# Designing a minibinder against a bacterial dienelactone hydrolase domain-containing protein

The target, a bacterial dienelactone hydrolase domain-containing protein: MLAEEIIIPVGDLHLIGNIFIPDDPKGIVIFSHGSGSSRRSPRNTMVASFLNSFHFGTLLFDLLTPEEDMDRDNRFNIPLLSSRLDAVTQWLAQQPYARGLNFGFFGASTGAASALYAAASNPLIKTVVCRGGRPDLAINILDKVNVPVLLIVGGNDEVVIDLNELALQNLHCPCKLEIVHKATHLFEEEGAMEKVSALAARWFTKYL

The starting binder: MSEKQKKILLELYKQVSNYYFADLDDDNEETRKKMLKELKKELIDAINELGGGDPEFKDIMKRVKNAKSVSEIFQYLYRL

A model of the two together, with the target as the first chain:
Amino acid sequence: MLAEEIIIPVGDLHLIGNIFIPDDPKGIVIFSHGSGSSRRSPRNTMVASFLNSFHFGTLLFDLLTPEEDMDRDNRFNIPLLSSRLDAVTQWLAQQPYARGLNFGFFGASTGAASALYAAASNPLIKTVVCRGGRPDLAINILDKVNVPVLLIVGGNDEVVIDLNELALQNLHCPCKLEIVHKATHLFEEEGAMEKVSALAARWFTKYL
Amino acid sequence: MSEKQKKILLELYKQVSNYYFADLDDDNEETRKKMLKELKKELIDAINELGGGDPEFKDIMKRVKNAKSVSEIFQYLYRL
């Protein structure tokens, strides 16, 4: 078992991550956090802890440095964020504790668009799960995503439902839209994040 | 609605979207109030700079000023 804070080199930058690798891991899920979030996201941490109990490794990392995060435009710069995900994935694949393992993405909100962008061109990624995502921000590359995609959306999040239905129309891979009853964009309602975690775990068990 | 008006509405929608889709680690009442105040200022400034006093945006300005949440503004602008 591995559980530690790590420093990930990306060009001249260093990104901070929290990695957990259980014994006999089934694969590693890399988290793409949303705008205004970080490696410390309570929602992503909850999903990661649940996935760890199903023998999945997890990496939660900061997509932006603190200085970069002060500029709101960077938080929505999908090409930049997807390049960060790609670089981190390539680096992780070279680490002794991750060699031979399959990788998947969990993308939250705008982080879902970045995850889909990166998965469209990175063959190491076997599947993507999105929570309350903005896959519409990645609409131009959805036809190039060749791995299974799960879209999880709150039932009271009508605009996001519409956006994810549009994305579903443009995906040609095995894909599914799951609605979490009465949930809104942040899934703060009782039981909502537990349902997200269970759906993600089931999906990764099948496809990672 | 004119093409100029449509472009202004798209800009307002983009600004509110950036706030609505924030996935804050420390989402609380204080943070939500701060975000709403910042959003209102941005939208009011944009309407004043881009709308040039167009009466079509008078109702939009009133709805922005009176809104009690980012979600309320987002839902309003989405439906326009």

Every structure here is computed, and every verdict on binding is a prediction drawn from a modelled interface rather than a measurement.

## The end of helix 1 and the following loop

The first change is D25S. In the binder's loop, D25 hydrogen-bonds to target S37 and S38 and rests against P42. Compared with the starting design, our first incumbent, the variant is predicted to bind worse. Serine keeps S38 and reaches the backbone of S41, but lets go of S37 and P42. Binder D23 picks up target S37 and binder D27 pairs with target R43, yet the backbones of D23 and L24 lose their hydrogen bonds to that arginine. Aspartate probably holds the loop in a better arrangement.

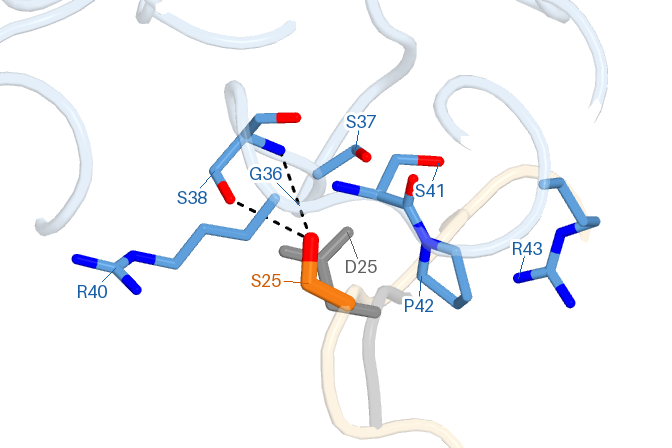
D25S near target S37, S38, S41, P42 and R43, with the old side chain gray, the new one orange and target residues blue. Dashes in these pictures mark polar contacts in a single prediction; the description keeps to bonds found in a majority of the models.

F21W enlarges a helix 1 residue that lies against target R134, V160 and H185 while its backbone bonds to S109. Carrying it, the binder is probably weaker than the incumbent. The tryptophan has no reliable placement, so we can only suspect that this space fits one ring better than two.

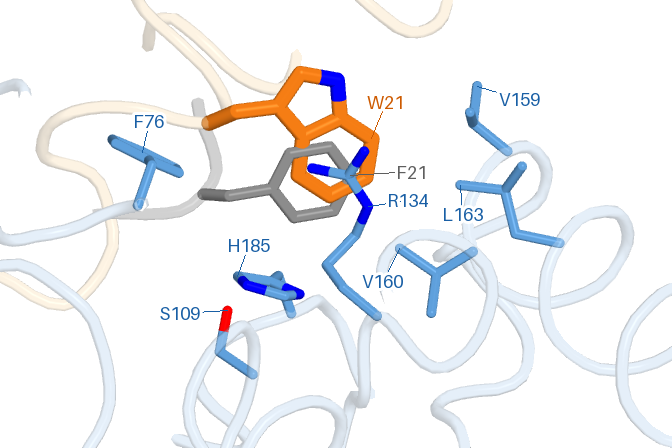
F21W among target S109, R134, V160 and H185.

D23W replaces a loop aspartate that forms salt bridges with target R43 and R131, touches G34 and shares a backbone hydrogen bond with S35. By the model's reckoning, the variant binds far more weakly. No dependable pose emerges. Removing the negative charge beside two arginines is a likely cause, and bulk may add to it.

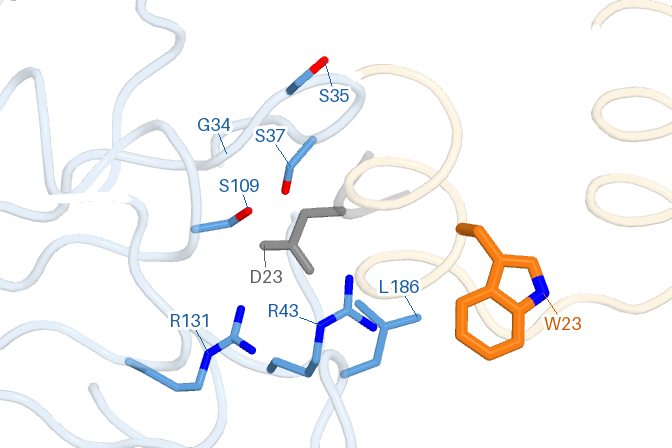
D23W laid onto the earlier design's pose, near target G34, S35, R43 and R131.

D27K reverses the charge of a loop residue sitting close to the similarly charged target E188. Its predicted binding is far worse than the incumbent's. The contacts do not explain this, and the lysine cannot be placed with confidence. Perhaps the loop's overall negative charge, near the target's arginines, matters more than one apparent repulsion.

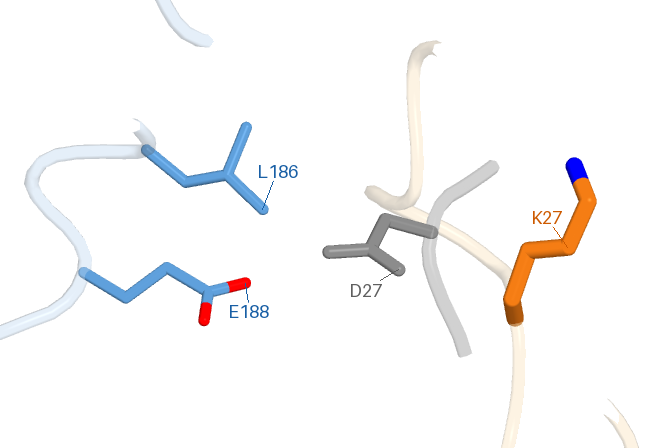
D27K beside target L186 and E188.

## Helices 1 and 4

S17D alters a helix 1 serine with no steady target contact. With it, the binder is expected to be stronger, and this variant becomes the incumbent. D17 forms a salt bridge with target R134, which plausibly supplies the gain. Binder K14 also pairs with target D73, binder N18 settles against target R72, and binder D23 gains a backbone bond to target S37. Binder Y78 loses its hydrogen bond to target D162.

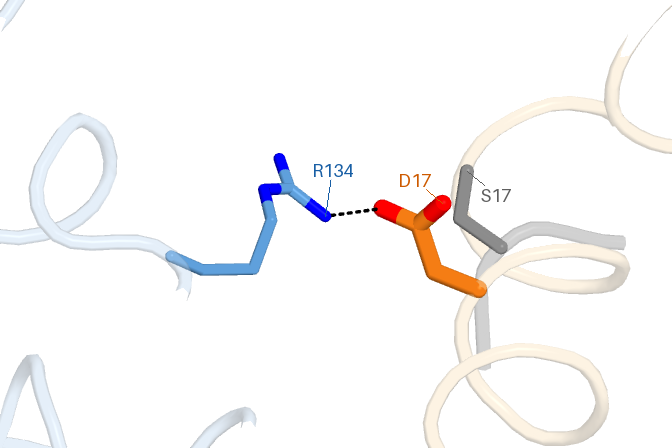
S17D beside target R134.

F74W, in helix 4, replaces a ring lying across target V159 and V160. The model rates the variant a weaker binder than the incumbent. Tryptophan touches only V159, suggesting that the smaller ring fits this hydrophobic patch better.

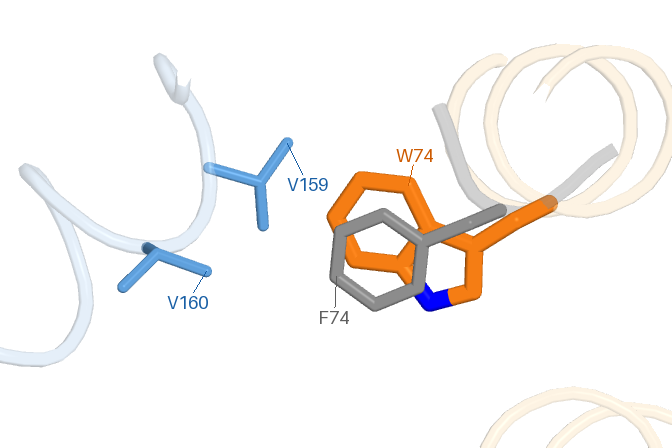
F74W beside target V159 and V160.

Y19W replaces a helix 1 tyrosine that hydrogen-bonds to target R72. Binding is predicted to be much worse. Tryptophan still leans on R72 but makes no hydrogen bond, while binder N18 loses R72 and binder D23 loses its backbone bond to target R43. The larger ring may unsettle its neighbours.

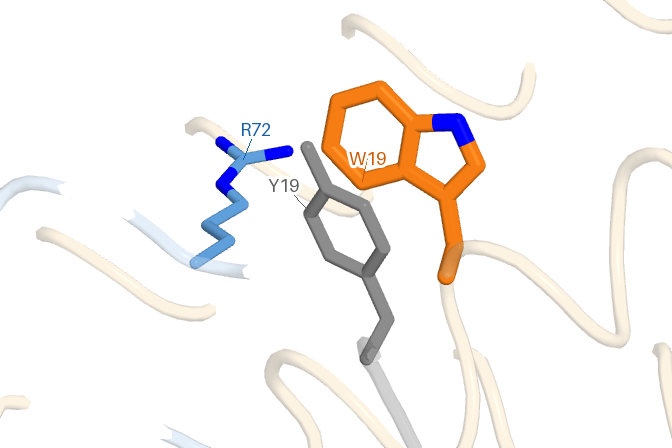
Y19W beside target R72.

## Loop position 23

D23S puts a small polar side chain in place of the aspartate that bridges target R43 and R131. The resulting binder is probably far weaker than the incumbent. Its pose is uncertain. Since serine adds no bulk, the missing carboxylate is the likelier explanation.

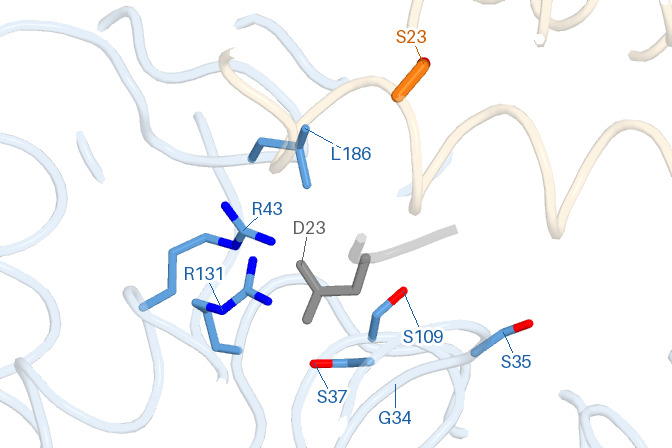
D23S laid onto the earlier design's pose, near target S35, R43 and R131.

D23V offers those same arginines a hydrophobic side chain of roughly aspartate's size. By the model's estimate, it too binds far more weakly, again without a trustworthy pose. Large, small and similarly sized neutral replacements all fare badly, which points to a need for negative charge.

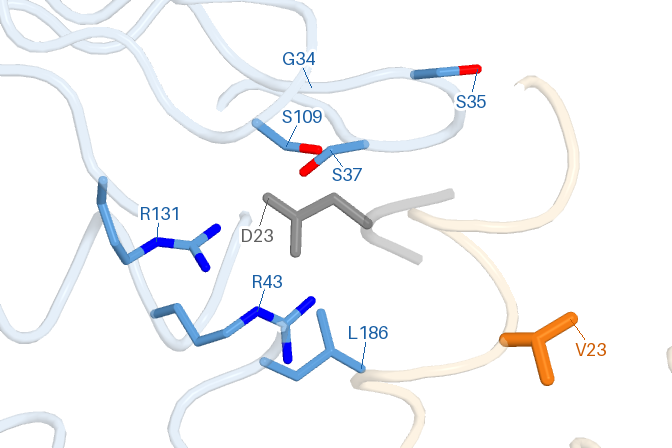
D23V laid onto the earlier design's pose, near target G34, R43 and R131.

## Helix 1 and its neighbouring helices

N18F replaces a helix 1 asparagine resting against target R72. Its predicted binding is better, so the new incumbent carries both S17D and N18F. The ring contacts R75 as well as R72. An aromatic face can pack along an arginine's chain and interact with its positive charge, which probably helps here.

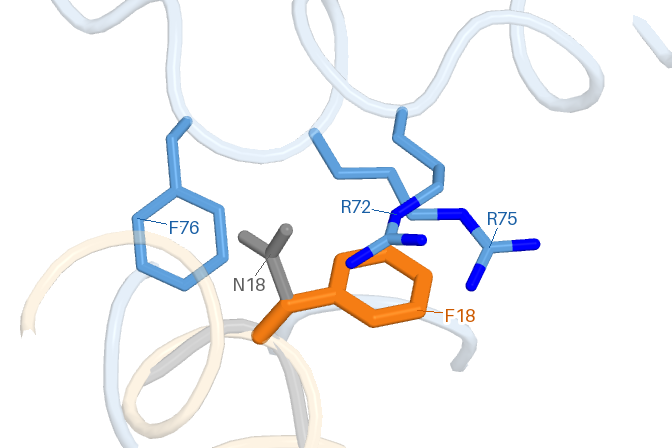
N18F beside target R72, R75 and F76.

E42Q neutralizes a helix 2 glutamate that forms a salt bridge with target R72. The binder is expected to be about as strong as the incumbent, which stays. Glutamine only grazes R72, so this bridge seems to contribute little, unlike those at binder D23.

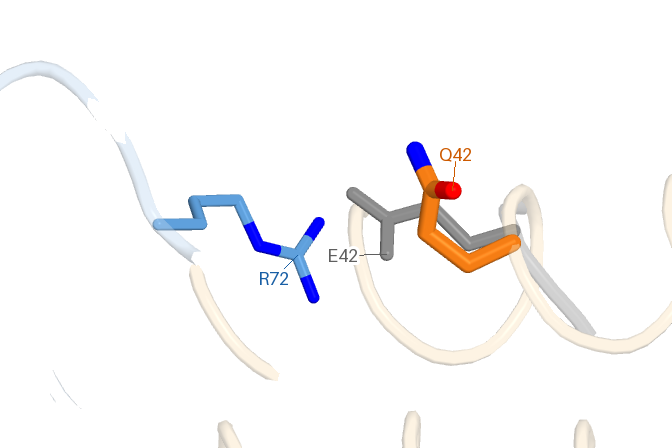
E42Q beside target R72.

N66S changes a helix 3 residue that makes no lasting contact with the target. The model finds binding essentially unchanged, and the incumbent stays. Serine makes no steady contact either, as we might expect away from the interface.

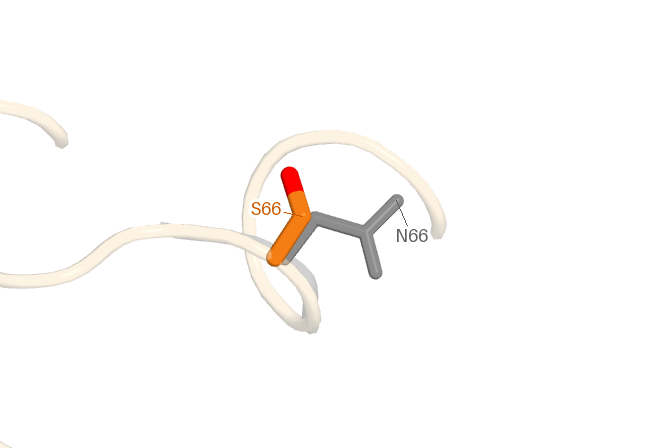
N66S, with no target residue close enough to be drawn.

Y19Q replaces the helix 1 tyrosine, which in this incumbent only brushes target R72. Predicted binding is far worse. There is no reliable pose, and so slight a contact cannot explain the loss. Considering Y19W too, tyrosine's particular size and shape may help seat the helix.

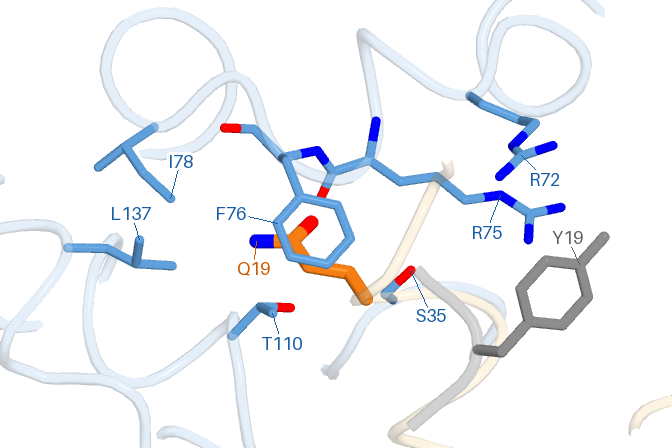
Y19Q laid onto the earlier design's pose, near target R72, R75 and F76.

F18Y adds a hydroxyl to the ring lying against target R72 and R75. The variant probably binds about as well as the incumbent, and is not carried forward. Tyrosine keeps R72 and hydrogen-bonds to R75, but binder F21 loses its bond to target S109, and binder D25 loses some contact with target S37 and S38. These differences may cancel.

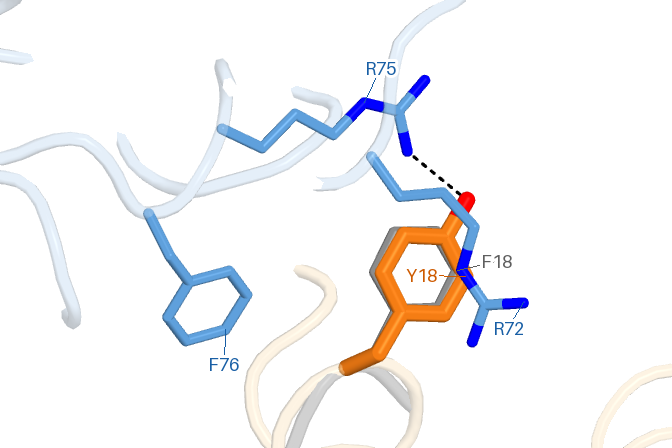
F18Y beside target R72, R75 and F76.

F18L swaps that ring against target R72 and R75 for a branched aliphatic side chain. By the model's reckoning, this is a weaker binder. Leucine touches R72 and F76 but misses R75. Binder Y19 regains its hydrogen bond to R72, while binder E42 loses its salt bridge there. Both aromatic residues reach R75 and outperform leucine, suggesting that the ring matters beyond simple hydrophobicity.

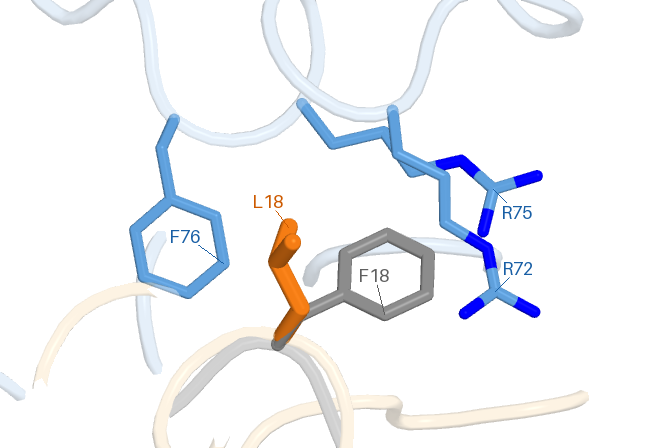
F18L beside target R72, R75 and F76.

## Loop position 24

L24D replaces a leucine that covers target G36 and bonds to R43 through its backbone. Against the incumbent, its binding is predicted to be worse. The R43 bond survives, but the G36 contact goes, along with hydrogen bonds from binder D23 to target S37 and from binder D25 to the backbone of target S38. A third consecutive aspartate may strain the loop, besides giving up leucine's packing.

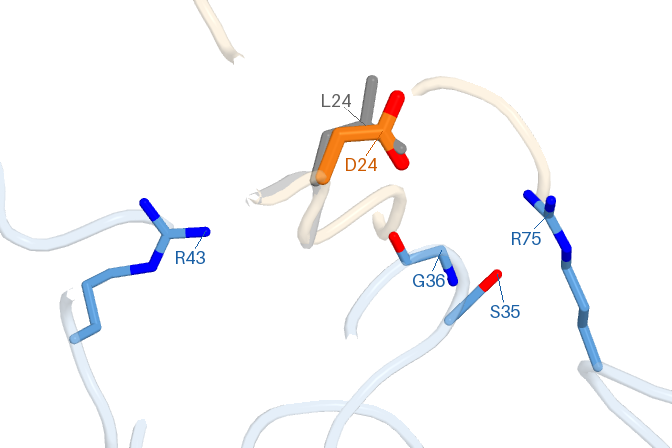
L24D near target S35, G36, R43 and R75.

## What the target wants

The best design carries S17D and N18F, and is predicted to bind far better than the start, with a confidently modelled interface.

Its sequence: MSEKQKKILLELYKQVDFYYFADLDDDNEETRKKMLKELKKELIDAINELGGGDPEFKDIMKRVKNAKSVSEIFQYLYRL

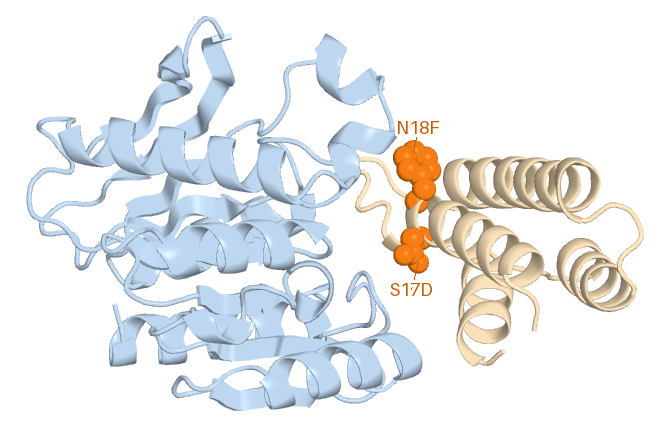
The final complex, with the target pale blue, the binder pale orange and side chains that differ from the start as orange spheres.

The predictions favor a binder that meets the target's arginines with carefully placed acids and rings. In the loop, that means D23 for target R43 and R131, L24 over target G36, D25 for target S37 and S38, and keeping D27 despite the nearby target E188. Helix 1 does best with aspartate at 17 for target R134, phenylalanine or tyrosine at 18 for target R72 and R75, and tyrosine at 19. Phenylalanine suits position 21, against target R134, V160 and H185, and position 74, over target V159 and V160.

Binder positions 42 and 66 tolerate the conservative changes tried. Other modelled contacts remain untested, including binder Y20 with target D157 and H185, and the salt bridges from binder K14, R32 and R79 to target D73, E188 and E158, respectively.

The predictions argue most strongly against neutralizing binder D23, putting lysine at 27, or replacing Y19 with tryptophan or glutamine. They also disfavor tryptophan at 21 or 74, leucine at 18, aspartate at 24 and serine at 25.